User: The target is a glutathione S-transferase domain protein.

Target sequence: MNEPPTEPLLHLAEAPLWEAARGTGTYEMSTRGRTLQEEGFIHLSLPHQLPGVARMLYGDGDRDLVVLVVDPARLVDPVRYEAMEPGGEEFPHLYGPLPVGAVVEVRPWRGEPLAR

Starting minibinder sequence: NYLEESKKFFSYIFENGIDDPEEIRKLIEEVLKKLKTKKEKLSMLLMMQFVADMAIYNGGDEEKYEKVRKVLVKLRKELLAQ

Modelled complex:
């Protein structure tokens, strides 16, 4: 593979945090309320990874979540696929801010295991 | 396994009241010394960060974990720059 995957990268965000980023032009939150500065990267997901991430981070709670659909071609900072142990599952980590213009779609997330 | 090593590291830090960033850094470096490759060291740093993040999320001592997390993030940035 000589190019980044054509699949979109996804980020599960709390809706108020996304709304705030629309006003500033960049989204700078990672997960669990951590900023990009605090975490060192923004945790992203491939589409098949998102349900597991949602369950781990937010449980089945009735939260106001959205899925940010990210076009990797519009990113200015590197994405690294990293695991927490040898042979472990690799997740895309964006080492910089997420430009709002790189978000090509915003989808509601309501834990819909059958809606895909 | 990396999860058990990370838990042992944090237990040591807390049981001994280690609070100095330079001492924390040296202890992290001792853990990393056991690993052979840059990829393994980066993965260990991510696991340590994950353990700290989950502990804070579950109501742990945020102040103590944050001191260690700051060192972890700095070390990871340095290692990526090599």
């Amino acid at each position: 593979m000589n190019e980044p995957p054509t699949e979109p990268l996804l980020h599960l965000a709390e809706a108020p945090l996304w709304e705030a980023a629309r006003g500033t032009g960049t989204y700078e939150m990672s997960t669990r309320g951590r900023t990009l500065q605090e975490e060192g990267f923004i945790h992203l997901s491939l589409p098949h990874q998102l349900p597991g991430v949602a369950r781990m981070l937010y449980g089945d709670g009735d939260r106001d979540l959205v899925v940010l659909v990210v076009d990797p071609a519009r990113l200015v900072d590197p994405v690294r696929y990293e695991a927490m142990e040898p042979g472990g599952e690799e997740f895309p980590h964006l080492y910089g801010p997420l430009p709002v213009g790189a978000v090509v779609e915003v989808r509601p997330w309501r834990g819909e295991p059958l809606a895909r | 396994n990396y999860l058990e090593e990370s838990k042992k590291f944090f237990s040591y830090i807390f049981e001994n009241g280690i609070d100095d960033p330079e001492e924390i850094r040296k202890l992290i470096e001792e853990v990393l010394k056991k690993l052979k490759t840059k990829k393994e060291k980066l993965s260990m740093l991510l696991m340590m960060q994950f353990v700290a993040d989950m502990a804070i999320y579950n109501g742990g001592d945020e102040e103590k974990y944050e001191k260690v997390r700051k060192v972890l993030v700095k070390l990871r940035k340095e290692l990526l720059a090599q």

All structures and effects on binding discussed here come from computation, not from experiment.

The first step changes the binder's L to K at position 42. What happens?

Model: This substitution is predicted to be harmful. L42, on binder helix 3, has no steady contact with the target. The lysine forms a salt bridge with target E82 but also sits near the positive target R80, and that repulsion may outweigh the new pairing. The starting design remains the current lead.

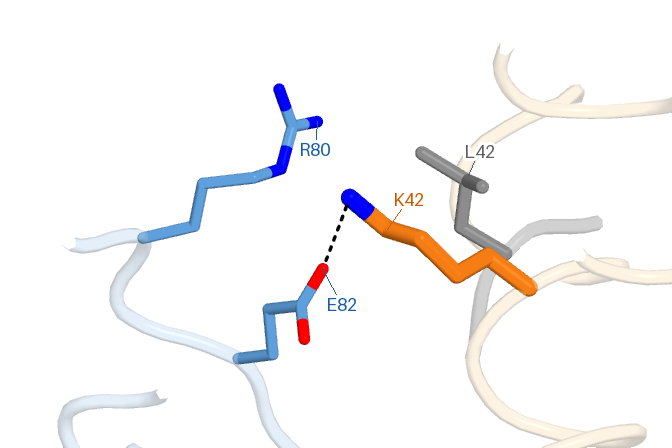
L to K at position 42 beside target R80 and E82, with the old side chain gray, the new one orange and target residues blue. Each close-up shows one of several predicted models, with close polar atoms joined by dashes; the discussion ignores those that don't recur across predictions.

User: What about D to T at position 53?

Model: That is computed to be favorable, and it becomes the current lead. On helix 3, D53 holds a negative charge close to target E39. The small, neutral threonine only grazes E39, so relief of repulsion is the likely benefit. Binder Y57 also gains a hydrogen bond to the backbone of target T31, and binder V73 settles against E39.

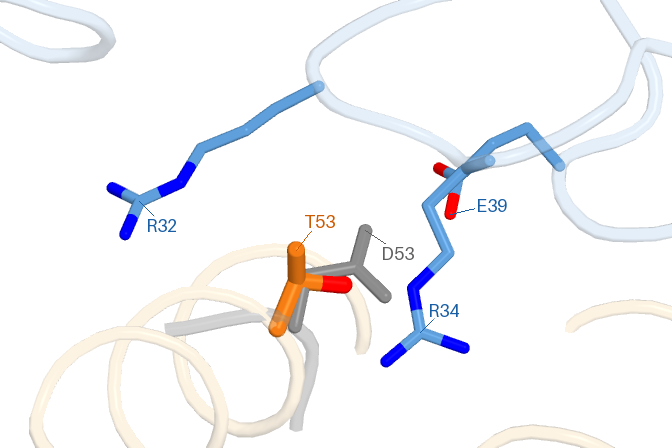
D to T at position 53, with target R32, R34 and E39.

User: How do Q to H at position 49 and L to H at position 80 fare together?

Model: The pair is predicted to be damaging and is dropped. Binder Q49 hydrogen-bonds to both the backbone and side chain of target E39, whereas histidine loses the backbone bond. On helix 4, H80 keeps the leucine's packing against target R80 and Y95 and adds hydrogen bonds to them and to E82. Binder Y57, R69 and R76 lose hydrogen bonds, however, and this step cannot show which substitution is responsible.

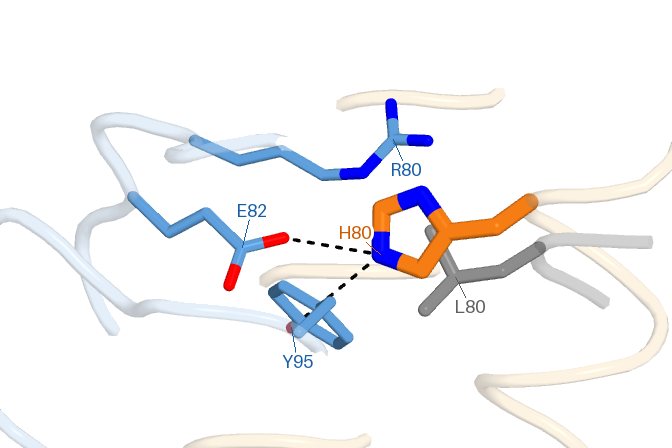
L to H at position 80, with target R80, E82 and Y95.

User: Next come Q to K at position 49, T to Y at position 53 and M to F at position 54.

Model: These are computed to be unfavorable, so the current lead stands. K49 trades the glutamine's hydrogen bonds with target E39 for a salt bridge, and Y53 leans on target R34. F54 loses the methionine's faint contact with target M56 and L57. A charge pair may be a poor replacement for glutamine's hydrogen bonds, though the added aromatic bulk could also matter.

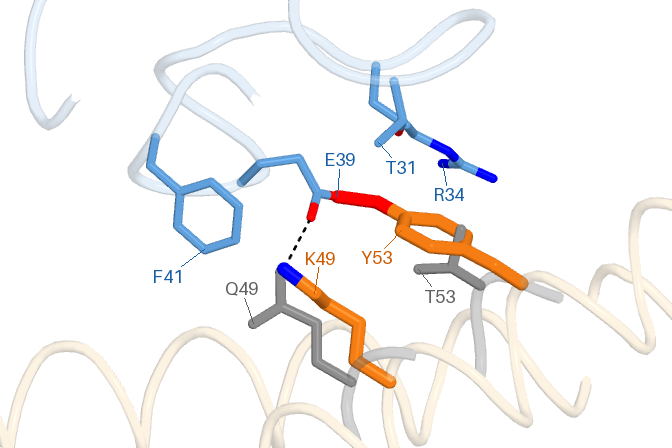
T to Y at position 53 and Q to K at position 49, with target T31, R34, E39 and F41.

User: And K to R at position 39 with L to V at position 46?

Model: This step is predicted to be very harmful, and neither substitution stays. Binder R39 preserves the salt bridge to target E90. The larger difference is further along helix 3, where L46 nestles among target F41, E82, M84 and H93, while the shorter valine reaches only M84. Leaving that site underfilled is the likelier cause.

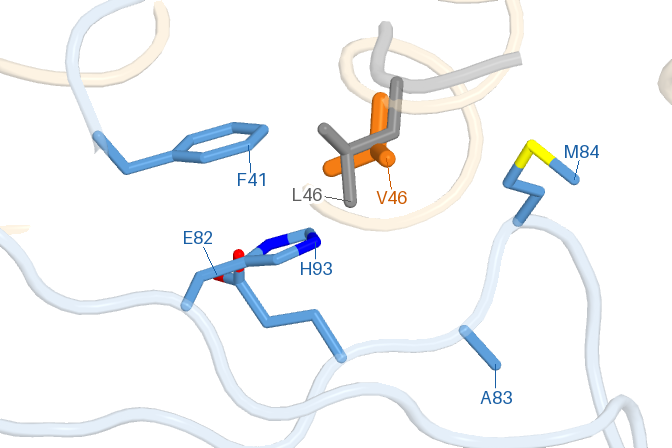
L to V at position 46, with target F41, E82, A83, M84 and H93.

User: What follows from L to N at position 46, M to I at position 47 and Y to Q at position 57?

Model: The combination is predicted to be severely damaging and is discarded. The variant cannot be placed reliably on the target, so its contacts are unknown. In the current lead, binder M47 rests on target M84, and binder Y57 on target R32 and L57. Putting polar asparagine into the largely nonpolar site of L46 is a plausible problem, but it is not isolated here.

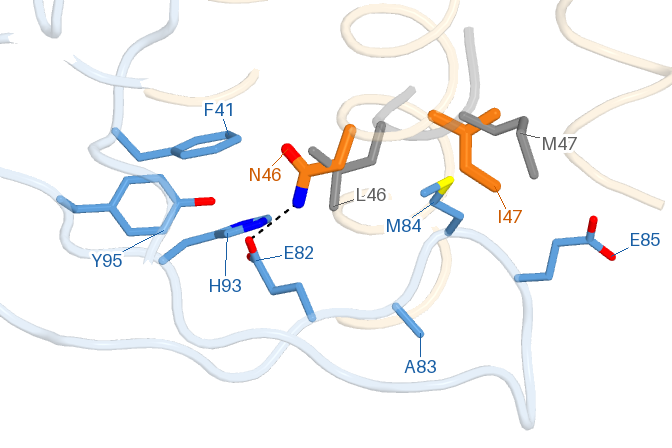
L to N at position 46 and M to I at position 47, with target F41, E82, M84 and H93.

User: How about S to R at position 43 and V to I at position 73?

Model: They are computed to be strongly unfavorable, leaving the current lead in place. S43, on helix 3, hydrogen-bonds to the backbone of target A83 and lies against M84. Arginine gives up both contacts and rests on target E85, perhaps because it is too long to fit beside this loop. On helix 4, I73 meets target E39 as valine does.

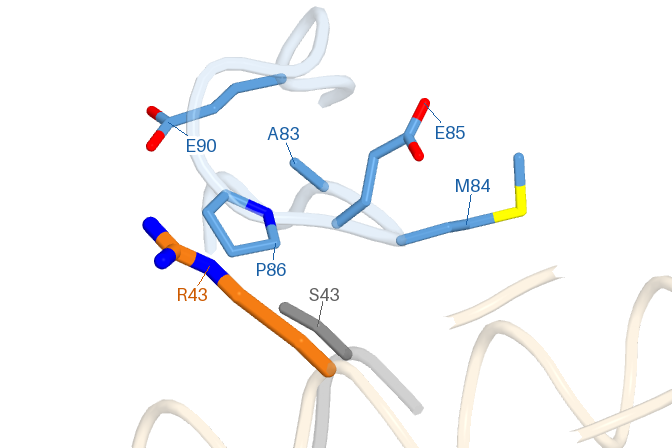
S to R at position 43, with target A83, M84, E85, P86 and E90.

User: Consider Y to I at position 2, S to L at position 43 and R to H at position 69.

Model: This set is predicted to be harmful and is not kept. On helix 1, I2 retains the tyrosine's contact with target E85 but loses P86. L43 spreads along target A83 to P86, without the serine's backbone bond. On helix 4, H69 hydrogen-bonds to target E39, replacing the arginine's salt bridge there and its bond to the E38 backbone. Broader packing apparently does not repay these losses.

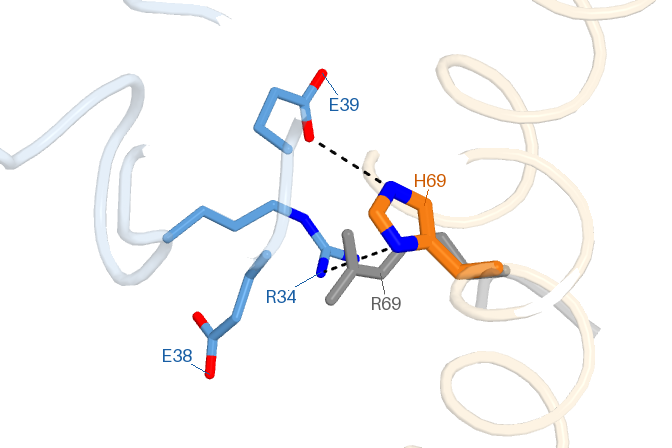
R to H at position 69, with target R34, E38 and E39.

User: What do F to Y at position 50 and R to E at position 69 do?

Model: They are predicted to be highly damaging, so the current lead holds. No dependable arrangement of the complex emerges, which makes any explanation tentative. Binder F50 lies against target M56 and M84, where a hydroxyl might be costly to bury. A glutamate at position 69 could also be repelled by target E38 and E39.

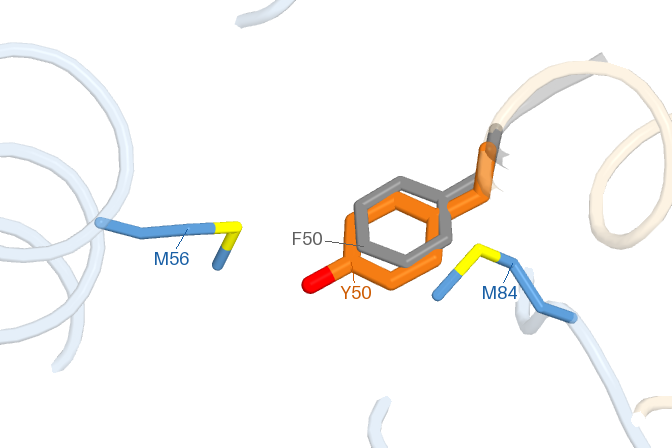
F to Y at position 50, overlaid on the earlier design's pose, with target M56 and M84.

User: And Y to I at position 2 with L to Y at position 46?

Model: This pair is computed to be very unfavorable and is set aside. Its position on the target is too uncertain to assign contacts. Tyrosine may overfill the space that L46 occupies by target F41 and H93, although removing the binder's Y2 ring from target E85 and P86 may contribute.

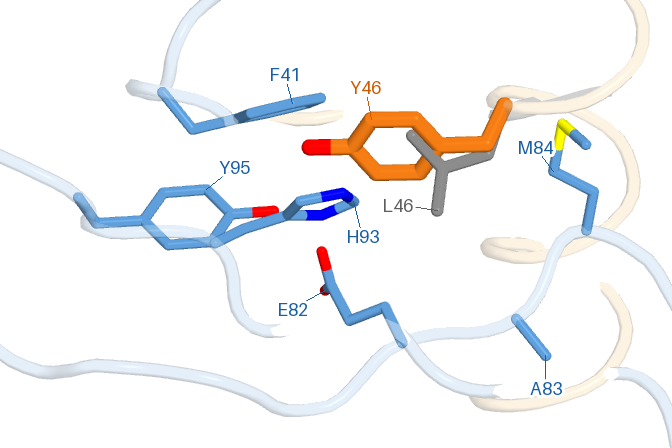
L to Y at position 46, overlaid on the earlier design's pose, with target F41, E82, M84 and H93.

User: What about S to A at position 43 and E to D at position 66?

Model: Together they are predicted to be advantageous, and both enter the current lead. A43 still touches target M84 but lacks the hydrogen bond to A83, which suggests that small size matters more here than that bond. On helix 4, D66 keeps the salt bridge to target R34 with a shorter side chain. Binder Q49 gains packing against target E39, but Y57 and R76 on the binder lose hydrogen bonds, so the contacts do not clearly explain the improvement.

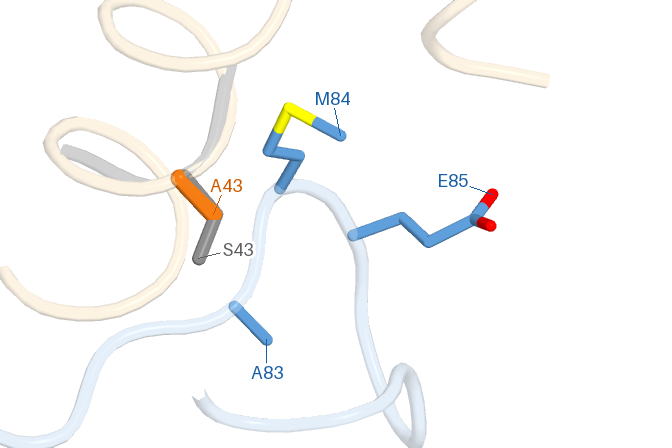
S to A at position 43, with target A83, M84 and E85.

User: How does F to W at position 50 fare?

Model: It is predicted to be tolerated, with essentially no change. Tryptophan keeps the phenylalanine's contacts with target M56 and M84 and extends to target L57. This nonpolar patch seems to have room for a larger ring without rewarding it. The current lead keeps F50.

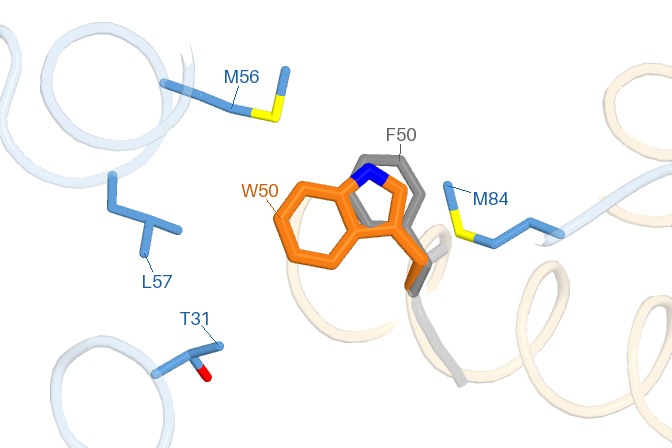
F to W at position 50, with target T31, M56, L57 and M84.

User: Suppose L to K at position 42 is paired with Q to H at position 49.

Model: That is predicted to be markedly harmful, and neither is adopted. Where L42 just brushes target R80, lysine again brings a like charge close while pairing with target E82. H49 again lacks the bond to the backbone of target E39. Further away, binder Y57 loses hydrogen bonds to target T31 and R32, and binder E62 loses its salt bridge with target R34, so the cost may be spread across the interface.

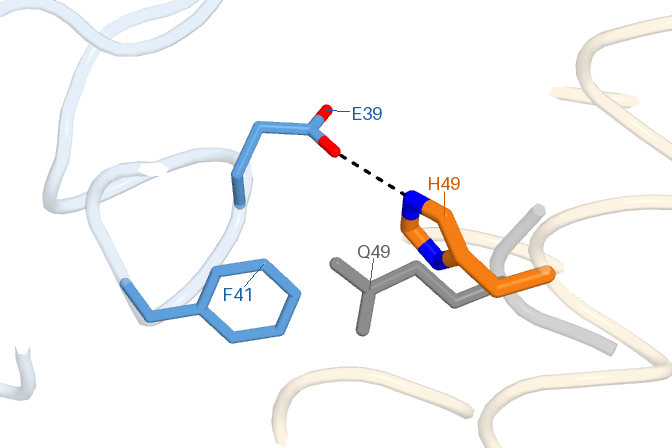
Q to H at position 49, with target E39 and F41.

User: What of Q to H at position 49, E to K at position 62 and L to H at position 80?

Model: The set is computed to be unfavorable, so the current lead is unchanged. H49 misses the backbone of target E39, and reversing the charge at position 62, on helix 4, removes a salt bridge to target R34. H80 adds hydrogen bonds to target E82 and Y95, which seemingly cannot offset those losses.

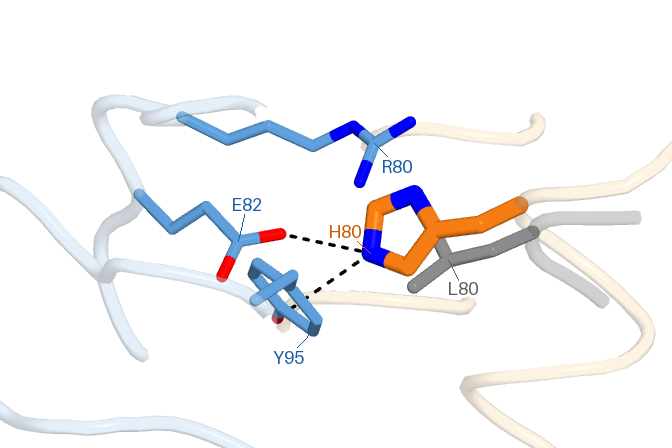
L to H at position 80, with target R80, E82 and Y95.

User: Next are A to S at position 43, R to I at position 69 and R to I at position 76.

Model: This step is predicted to be helpful, and all three carry forward. S43 restores the bond to the backbone of target A83. The isoleucines make only glancing contacts, giving up the arginines' bonds to the backbones of target E38 and E39. However, replacing R69 removes a positive charge near target R34, while binder L42 and T53 gain packing against target E82 and E39 respectively. Less repulsion and a closer fit may explain the result, though no single substitution can take the credit.

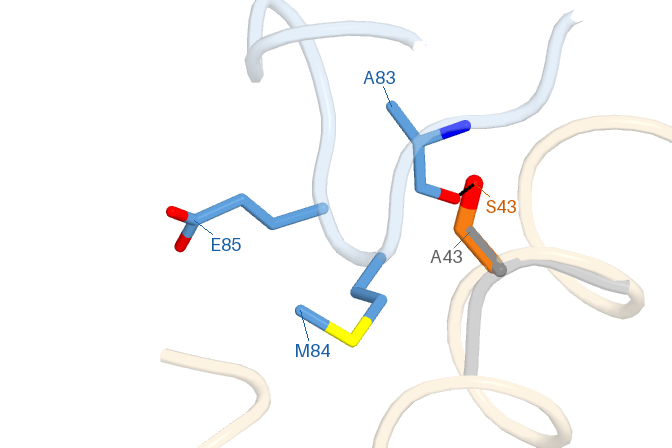
A to S at position 43, with target A83, M84 and E85.

User: What happens with Y to D at position 57 and V to G at position 73?

Model: They are predicted to be very damaging and are dropped. Y57, on helix 3, hydrogen-bonds to target T31 and lies against target R32, R34 and L57, whereas aspartate offers only a salt bridge to R32. G73 loses the valine's packing against target E39 and G40 and may loosen helix 4. Binder Q49 and T53 also lose hydrogen bonds to E39.

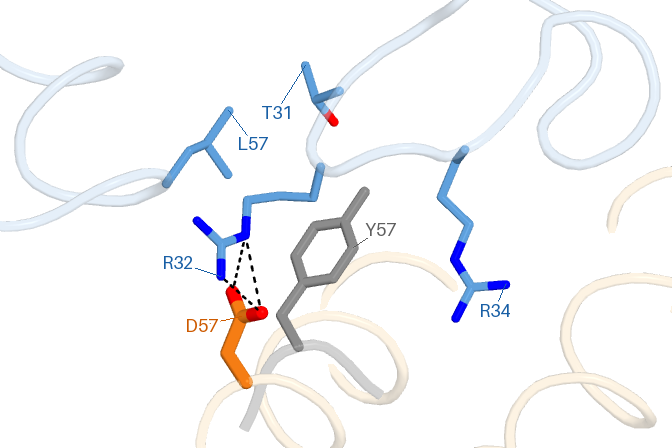
Y to D at position 57, with target T31, R32, R34 and L57.

User: And Y to L at position 57 with L to H at position 80?

Model: This pair is computed to be favorable and becomes the current lead. The binder's L57 gives up the tyrosine's bonds to target T31, but stays against target R32 and hydrogen-bonds to it through its own backbone. H80 retains contact with target R80 and Y95 and adds a hydrogen bond to E82, while binder I76 gains packing against Y95. The earlier setbacks with H80 both include H49, so they may reflect the accompanying substitutions.

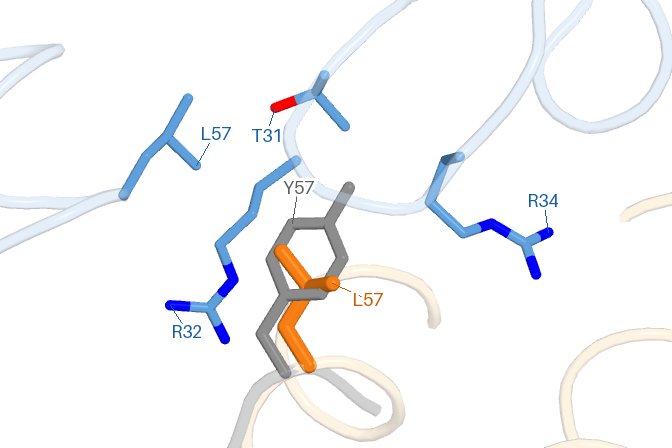
Y to L at position 57, with target T31, R32, R34 and L57.

User: How about K to Y at position 39 and M to V at position 47?

Model: These are predicted to be harmful, and neither is retained. Binder Y39 exchanges the salt bridge with target E90 for contact with P86 and a hydrogen bond to the G87 backbone. V47 still meets target M84, but binder M54 loses its packing against target M56. The missing charge pair is one plausible cause.

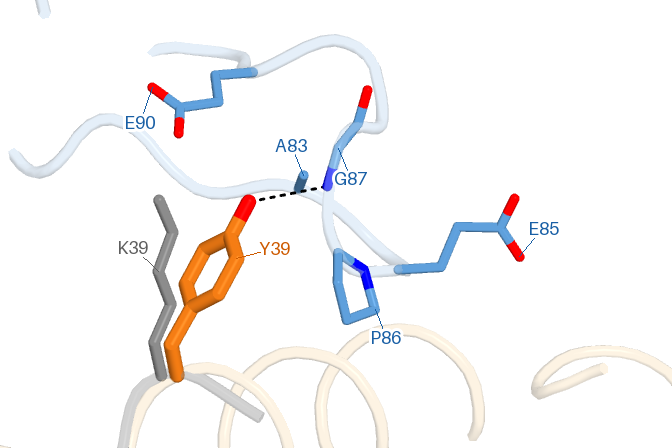
K to Y at position 39, with target A83, E85, P86, G87 and E90.

User: Which design is best overall, and what does this target want?

Model: The best is the current lead: NYLEESKKFFSYIFENGIDDPEEIRKLIEEVLKKLKTKKEKLSMLLMMQFVATMAILNGGDEEKYDKVIKVLVKLIKELHAQ

Its predicted binding is far better than the starting design's, and its interface is modelled with confidence. It carries D to T at position 53, Y to L at position 57, E to D at position 66, R to I at positions 69 and 76, and L to H at position 80.

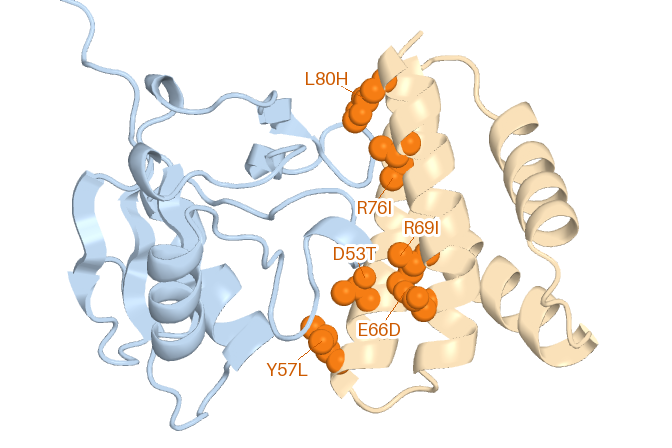
The final complex, with the target pale blue, the binder pale orange and side chains that differ from the start as orange spheres.

On binder helix 3, the predictions favor leucine at position 46 against target F41 and H93, phenylalanine or tryptophan at 50 against target M56 and M84, and a small residue at 43. Facing target E39, they favor glutamine at 49 and neutral threonine at 53. Position 57 appears to need a side chain that packs against target R32.

Around these, the favored binder has lysine at 39 for target E90, acidic residues at 62 and 66 for target R34, isoleucines at 69 and 76, valine at 73, and histidine at 80 beside target E82 and Y95.

The predictions argue most directly against placing like charges together, as with binder K42 near target R80 or binder D53 near target E39. Less certainly, because the substitutions come in groups, they advise against bulk at position 43, replacing the binder's L46 or Q49, and stripping away the packing at positions 57 and 73.